How do you grip a patch of greasy side chains when acids and histidines lie right beside it? That is the problem posed by this site on the glucose-specific PTS EIIA component of Oceanobacillus iheyensis, and our binder is a nanobody. Every structure and binding effect here is inferred by computation, and none is measured.

The target: MFKNLFKIKEREPKEITVVAPITGEIIPLEEVPDPVFAQKMMGEGVAVKPANGEVISPVDGEVKLVFQTKHAIIVEAENNAEILIHIGLDTVNLEGEGFTAHVKDGDIVKVGDKLMSFDIATIEEKATSSITPIIISNTDNVREVKNIKVTEVTAGENQILQVIN

The starting nanobody: EVQLVESGGGVVQPGGSLRLSCAASGFTIRDSSMYWYRQAAGIERELIAAILSDGLIGYVDSVKGRFTISRDNSENTMYLQMNSLRAEDTGLYYCARLVIRRIGRGGSIIYLSWGQGTLVTVSS

Here is the predicted structure of the unmutated complex.
Amino acid sequence: MFKNLFKIKEREPKEITVVAPITGEIIPLEEVPDPVFAQKMMGEGVAVKPANGEVISPVDGEVKLVFQTKHAIIVEAENNAEILIHIGLDTVNLEGEGFTAHVKDGDIVKVGDKLMSFDIATIEEKATSSITPIIISNTDNVREVKNIKVTEVTAGENQILQVIN
Amino acid sequence: EVQLVESGGGVVQPGGSLRLSCAASGFTIRDSSMYWYRQAAGIERELIAAILSDGLIGYVDSVKGRFTISRDNSENTMYLQMNSLRAEDTGLYYCARLVIRRIGRGGSIIYLSWGQGTLVTVSS
Repeated sequence: MFKNLFKIKEREPKEITVVAPITGEIIPLEEVPDPVFAQKMMGEGVAVKPANGEVISPVDGEVKLVFQTKHAIIVEAENNAEILIHIGLDTVNLEGEGFTAHVKDGDIVKVGDKLMSFDIATIEEKATSSITPIIISNTDNVREVKNIKVTEVTAGENQILQVIN
Repeated sequence: EVQLVESGGGVVQPGGSLRLSCAASGFTIRDSSMYWYRQAAGIERELIAAILSDGLIGYVDSVKGRFTISRDNSENTMYLQMNSLRAEDTGLYYCARLVIRRIGRGGSIIYLSWGQGTLVTVSS
């Protein structure tokens, strides 16, 4: 019996709101000590200095990619915006130590669903920084990214970005 | 003894193509964030393309859609494919590696290590 992959085309939202995926302090992207993020080469966004190691989904959408070393994840929102959460800097070199994925590629997620956990002490001991960029990574398909003014955030509660398609 | 050696520069007409290479030694390119910079006469080097250690790729708007960064881990070499070249693309092209050195408790020094550059001239 053939599996029918009928996708009902629904109206895609023109605008989505990104909530904080991590509890902590907002760092302007320009202040991230990696020029690829600071100069917005990966896209517009913001960073968080984490207070704890829990990462939740910032949008309703689909997990597009869990990186092999679990230091980063891409979630695709309903308006096709791709949100890259890059946990710490230079963290690929931990080779997965201190990271746990709670989802896999293709999983459907809602705001607040657990995505990742990480050991903040391990990252701060062994990596360059725990500062975590949160980036709209496919800017060709997005008309505008607005930063919402906020200095401290709680995961799942504060809005941090508006993304207009 | 980290070394970065660029090659593939030359003279090309507008609309033409060139492929630059950055051969790396003394480190594994797969594990490093790597960058292409260019420097036109009389101005500062500008970042134009990046490939991060985790495979994420970025470009500045002026080259997006025309330039493609890639790497071949088996040859330990990074490439920049440059298509639809314009006079404004003329300059000295450098590859660079992000170096992170841990110092003491809670500190790191972050800097770029550079190659010698390869000259690209787009002229009719």

Numbering runs sequentially along each chain, without an antibody scheme. At the outset, CDR2 covers target V36, F37, M42 and F67, CDR1 meets target D34 and P35, and CDR3 reaches the stretch around target T128.

## Variant 1: S53D+L98Q

We begin with binder S53, which grazes target V92, and binder L98, which grazes target D34 and P35. With both changed, the variant ranks better, and we keep it.

D53 now packs against target V92, while Q98 only brushes target D90, and binder Y35 loses its hydrogen bond to target D34. The closer fit at 53 may help, but we cannot separate the two changes.

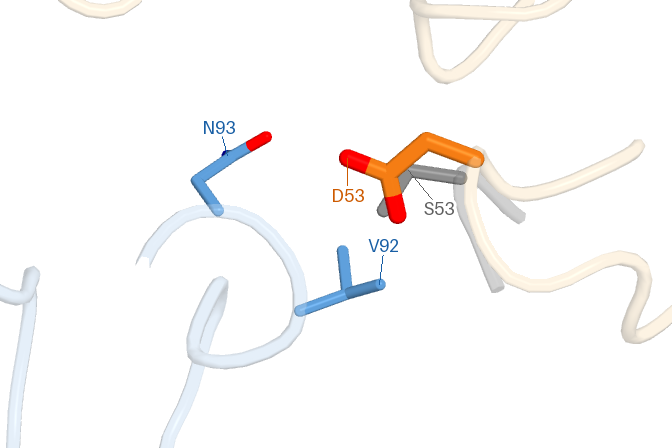
S53D beside target V92 and N93, with the old side chain gray, the new one orange and target residues blue. Throughout, dashed lines are the polar contacts of just the one model drawn; a bond that most other predictions lack is treated as absent in the text.

## Variant 2: Y59M+G106Y

Binder Y59 in CDR2 lightly touches target M41, and G106 in CDR3 skims target E124 and E125. Predicted affinity decreases sharply. No reliable pose emerges, so contacts cannot tell us which change is responsible.

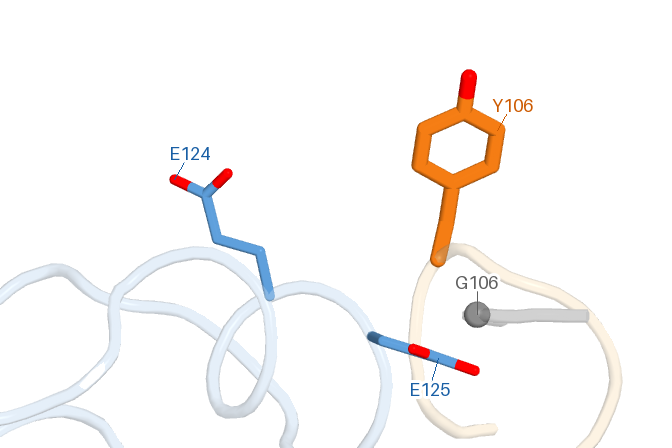
G106Y with target E124 and E125.

## Variant 3: D53F+L56V+I57V

These changes all fall in CDR2, where D53 packs against target V92, L56 rests on target M42 and F67, and I57 just reaches M42. The variant ranks far worse than the best design so far, and its placement is uncertain. Added bulk at 53 or shorter reach at 56 could be the cause, though neither is tested alone.

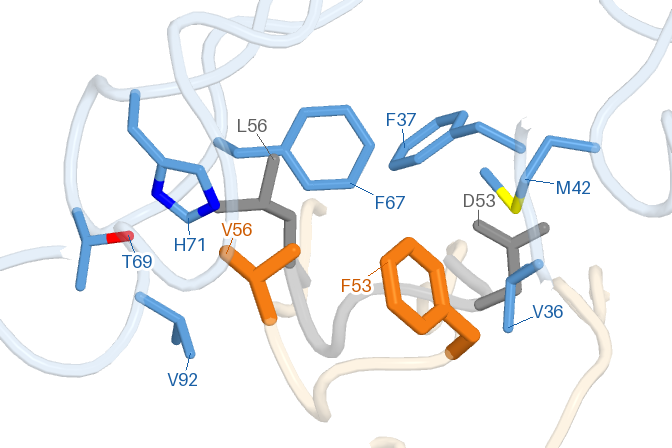
L56V and D53F, with the old binder overlaid on the new pose, among target V36, F37, M42, F67 and H71.

## Variant 4: Y35W

Now we enlarge Y35, the CDR1 tyrosine lying against target V36. The modelled interface deteriorates badly, leaving no dependable pose. Perhaps the broader indole ring cannot fit where the phenol does.

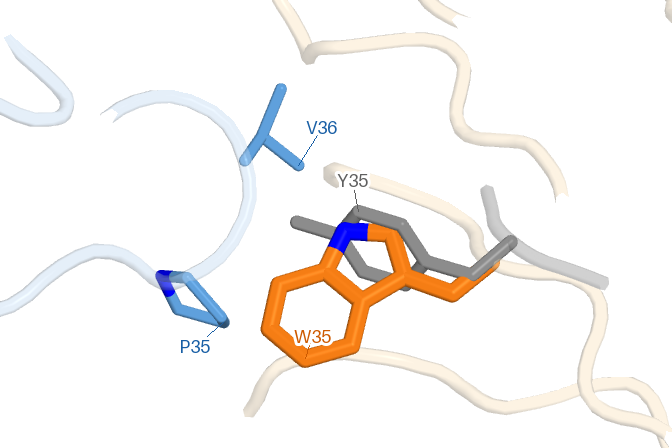
Y35W with target P35 and V36.

## Variant 5: G55I

G55 in CDR2 makes no consistent contact with the target. With isoleucine there, predicted affinity increases, and the change carries forward.

I55 packs against target F67, plausibly covering exposed hydrophobic surface. Notice its neighbours, too: the hydrogen bonds to target H71 and H86 pass from binder D54 to D53, so some of the gain may come from the loop settling differently.

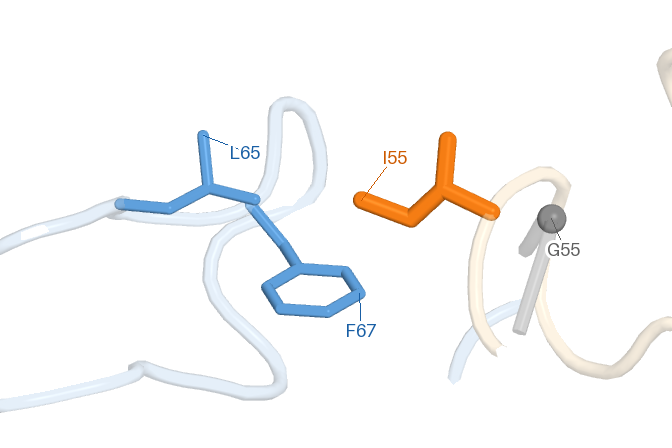
G55I with target L65 and F67.

## Variant 6: G58A

Another CDR2 glycine, G58, makes only glancing contact with target M41 and M42. Alanine ranks slightly better and stays.

Its methyl group rests against both methionines, probably filling a small gap. Polar contacts shift as well: binder D31 gains a backbone hydrogen bond to target N93, but comes close to the like charge of target E95.

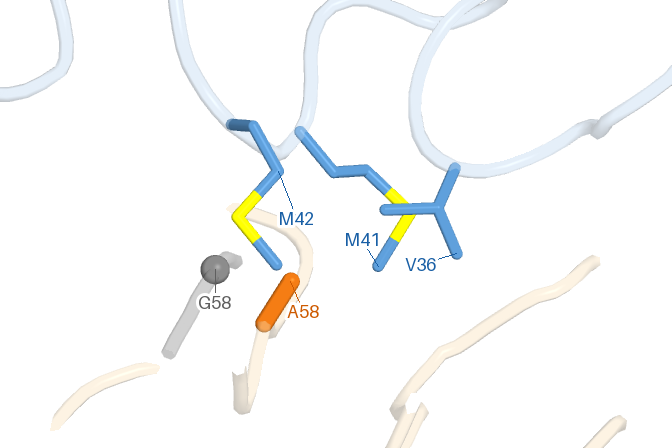
G58A with target V36, M41 and M42.

## Variant 7: G106N

We return to binder G106, which now has no steady partner on the target, and change it alone. The modelled interface deteriorates.

Asparagine finds no partner either, while CDR1 loses hydrogen bonds to target N93 and D90, and binder Q98 gains one to D90. Glycine may permit a CDR3 shape that larger residues resist, which would also fit the variant containing G106Y.

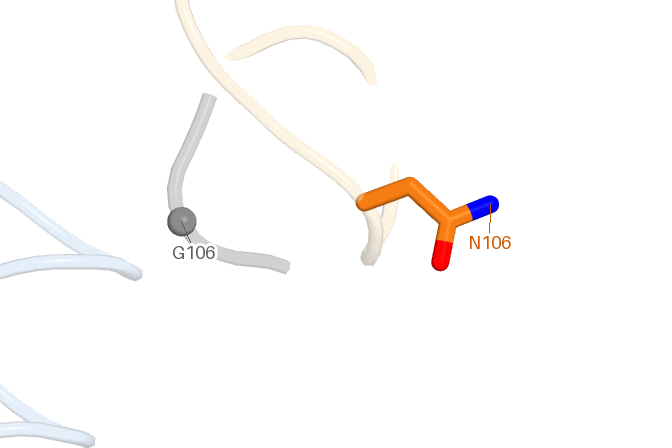
G106N, with the old binder overlaid on the new pose and no target residue near enough to draw.

## Variant 8: S108P

Further along CDR3, S108 brushes target T128. With proline, predicted affinity is essentially unchanged, so we retain serine. Proline makes the same faint contact, and this peripheral position appears to tolerate its constrained backbone.

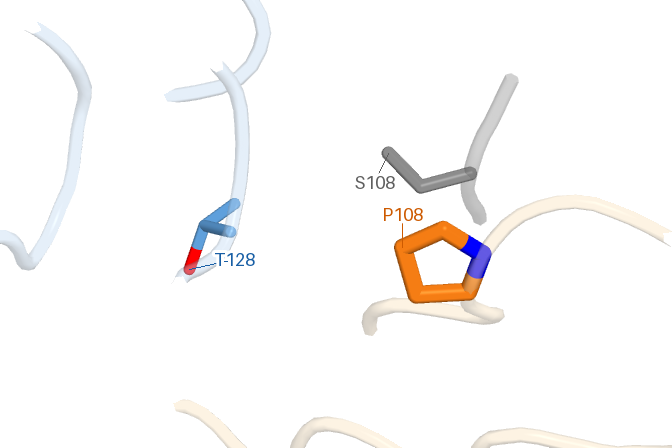
S108P with target T128.

## Variant 9: L52I

L52 in CDR2 nestles among target V36, F37 and M42. What happens with its isomer? The variant ranks worse.

Of those partners, isoleucine keeps only V36. It branches nearer the backbone than leucine, so the likely problem is shape: an equally greasy side chain need not reach the same surfaces.

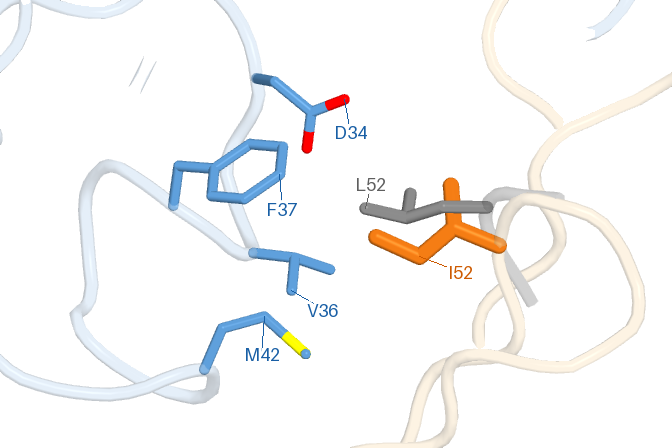
L52I with target D34, V36, F37 and M42.

## Variant 10: R102M

R102 in CDR3 hydrogen-bonds to the backbone of target A127. When methionine replaces it, predicted affinity decreases.

M102 holds no lasting contact with the target. Its side chain is long but cannot donate a hydrogen bond, so the change probably removes a tether for the loop.

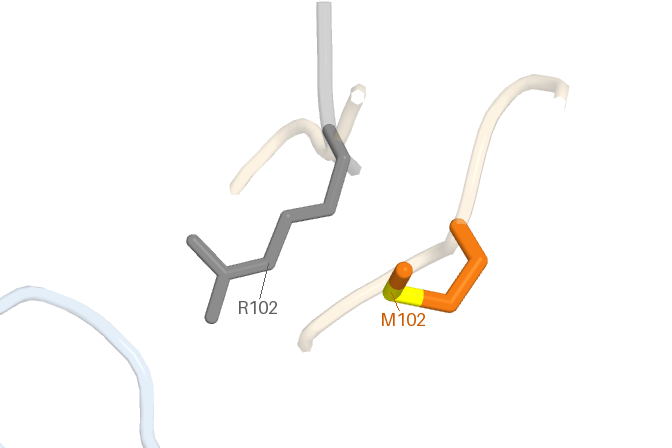
R102M, with the old binder overlaid on the new pose and no target residue within drawing range.

## Variant 11: D31N

Recall that D31 in CDR1 bonds through its backbone to target N93 and sits near target E95. We swap the acid for its amide, and the modelled interface improves, giving a new best design so far.

N31 packs against target V92, and binder Y35 regains its hydrogen bond to target D34. Since asparagine keeps the size and drops the charge, relief of repulsion from E95 is a reasonable explanation.

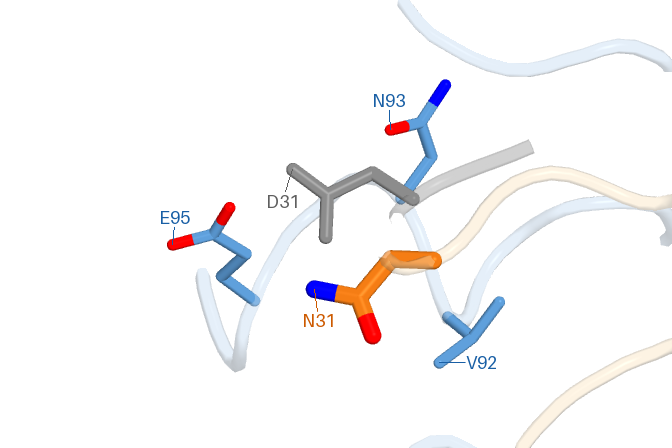
D31N with target V92, N93 and E95.

## Variant 12: N31Y+L56I+L112F

Here each CDR changes. Binder N31 touches target V92, binder L56 covers target M42, F67 and L84, and binder L112 has no regular contact. Together the changes rank slightly better, and we keep all three.

Y31 spreads over target T69, V92 and E95, with its backbone hydrogen-bonded to target N93. I56 retains leucine's partners, and F112 reaches target P35. Either aromatic ring may contribute, but no single change can take the credit.

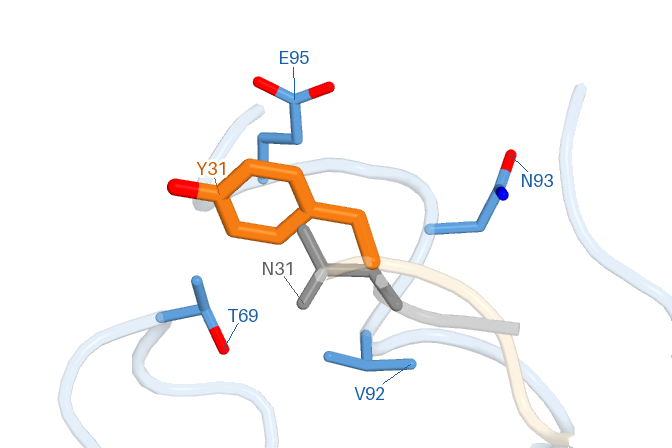
N31Y with target T69, V92, N93 and E95.

## Variant 13: I100T

I100 in CDR3 leans on target A127 and T128. Threonine ranks about the same, so isoleucine stays.

T100 still touches target T128 and adds a hydrogen bond to it, but gives up the packing against A127. The gain and loss may simply cancel, especially as a hydroxyl must shed water to bond at an interface.

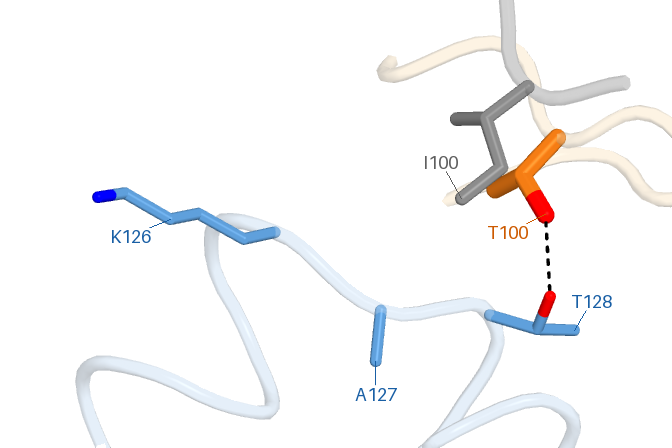
I100T with target K126, A127 and T128.

## Variant 14: Y35R+Y59W+R102H

Binder Y35 hydrogen-bonds to target D34 and lies against target P35 and V36. Binder Y59 grazes target M41, and binder R102 now bonds to the backbone of target E125. Changing all three brings a large decrease in predicted affinity.

There is no trustworthy pose to interpret. The earlier single changes at 35 and 102 make both positions suspects, without clearing 59.

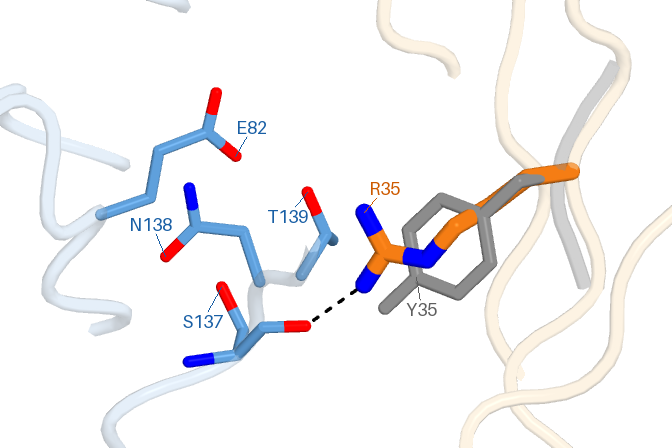
Y35R, with the old binder overlaid on the new pose, beside target E82, S137, N138 and T139.

## What this target asks for

The best design overall is variant 12, which ranks far better than the start and has a confidently predicted interface. It carries D31Y+S53D+G55I+L56I+G58A+L98Q+L112F.

Its sequence: EVQLVESGGGVVQPGGSLRLSCAASGFTIRYSSMYWYRQAAGIERELIAAILDDIIIAYVDSVKGRFTISRDNSENTMYLQMNSLRAEDTGLYYCARQVIRRIGRGGSIIYFSWGQGTLVTVSS

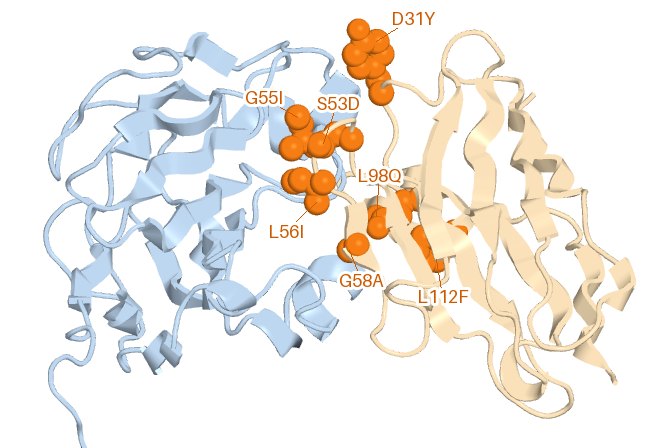
The whole final complex, with the target pale blue, the binder pale orange and side chains that differ from the start as orange spheres.

The predictions favor a closely fitted hydrophobic face on CDR2: leucine at 52 against target V36 and F37, isoleucine at 55 against target L65 and F67, leucine or isoleucine at 56, and alanine at 58 against target M41 and M42. Framework residues L47 and V60 extend that face.

Around it, they favor matched polar groups: binder D53 at target H71, binder Y35 at target D34, and binder R102 donating to the target backbone near E125. Binder position 31 does better uncharged, with asparagine supported alone and tyrosine only in combination. Binder D53, Q98 and F112 likewise arrive only alongside other changes.

Finally, the predictions argue against an acid beside target E95 and, on the binder, against tryptophan at 35, isoleucine at 52, loss of the arginine at 102, and replacing the glycine at 106.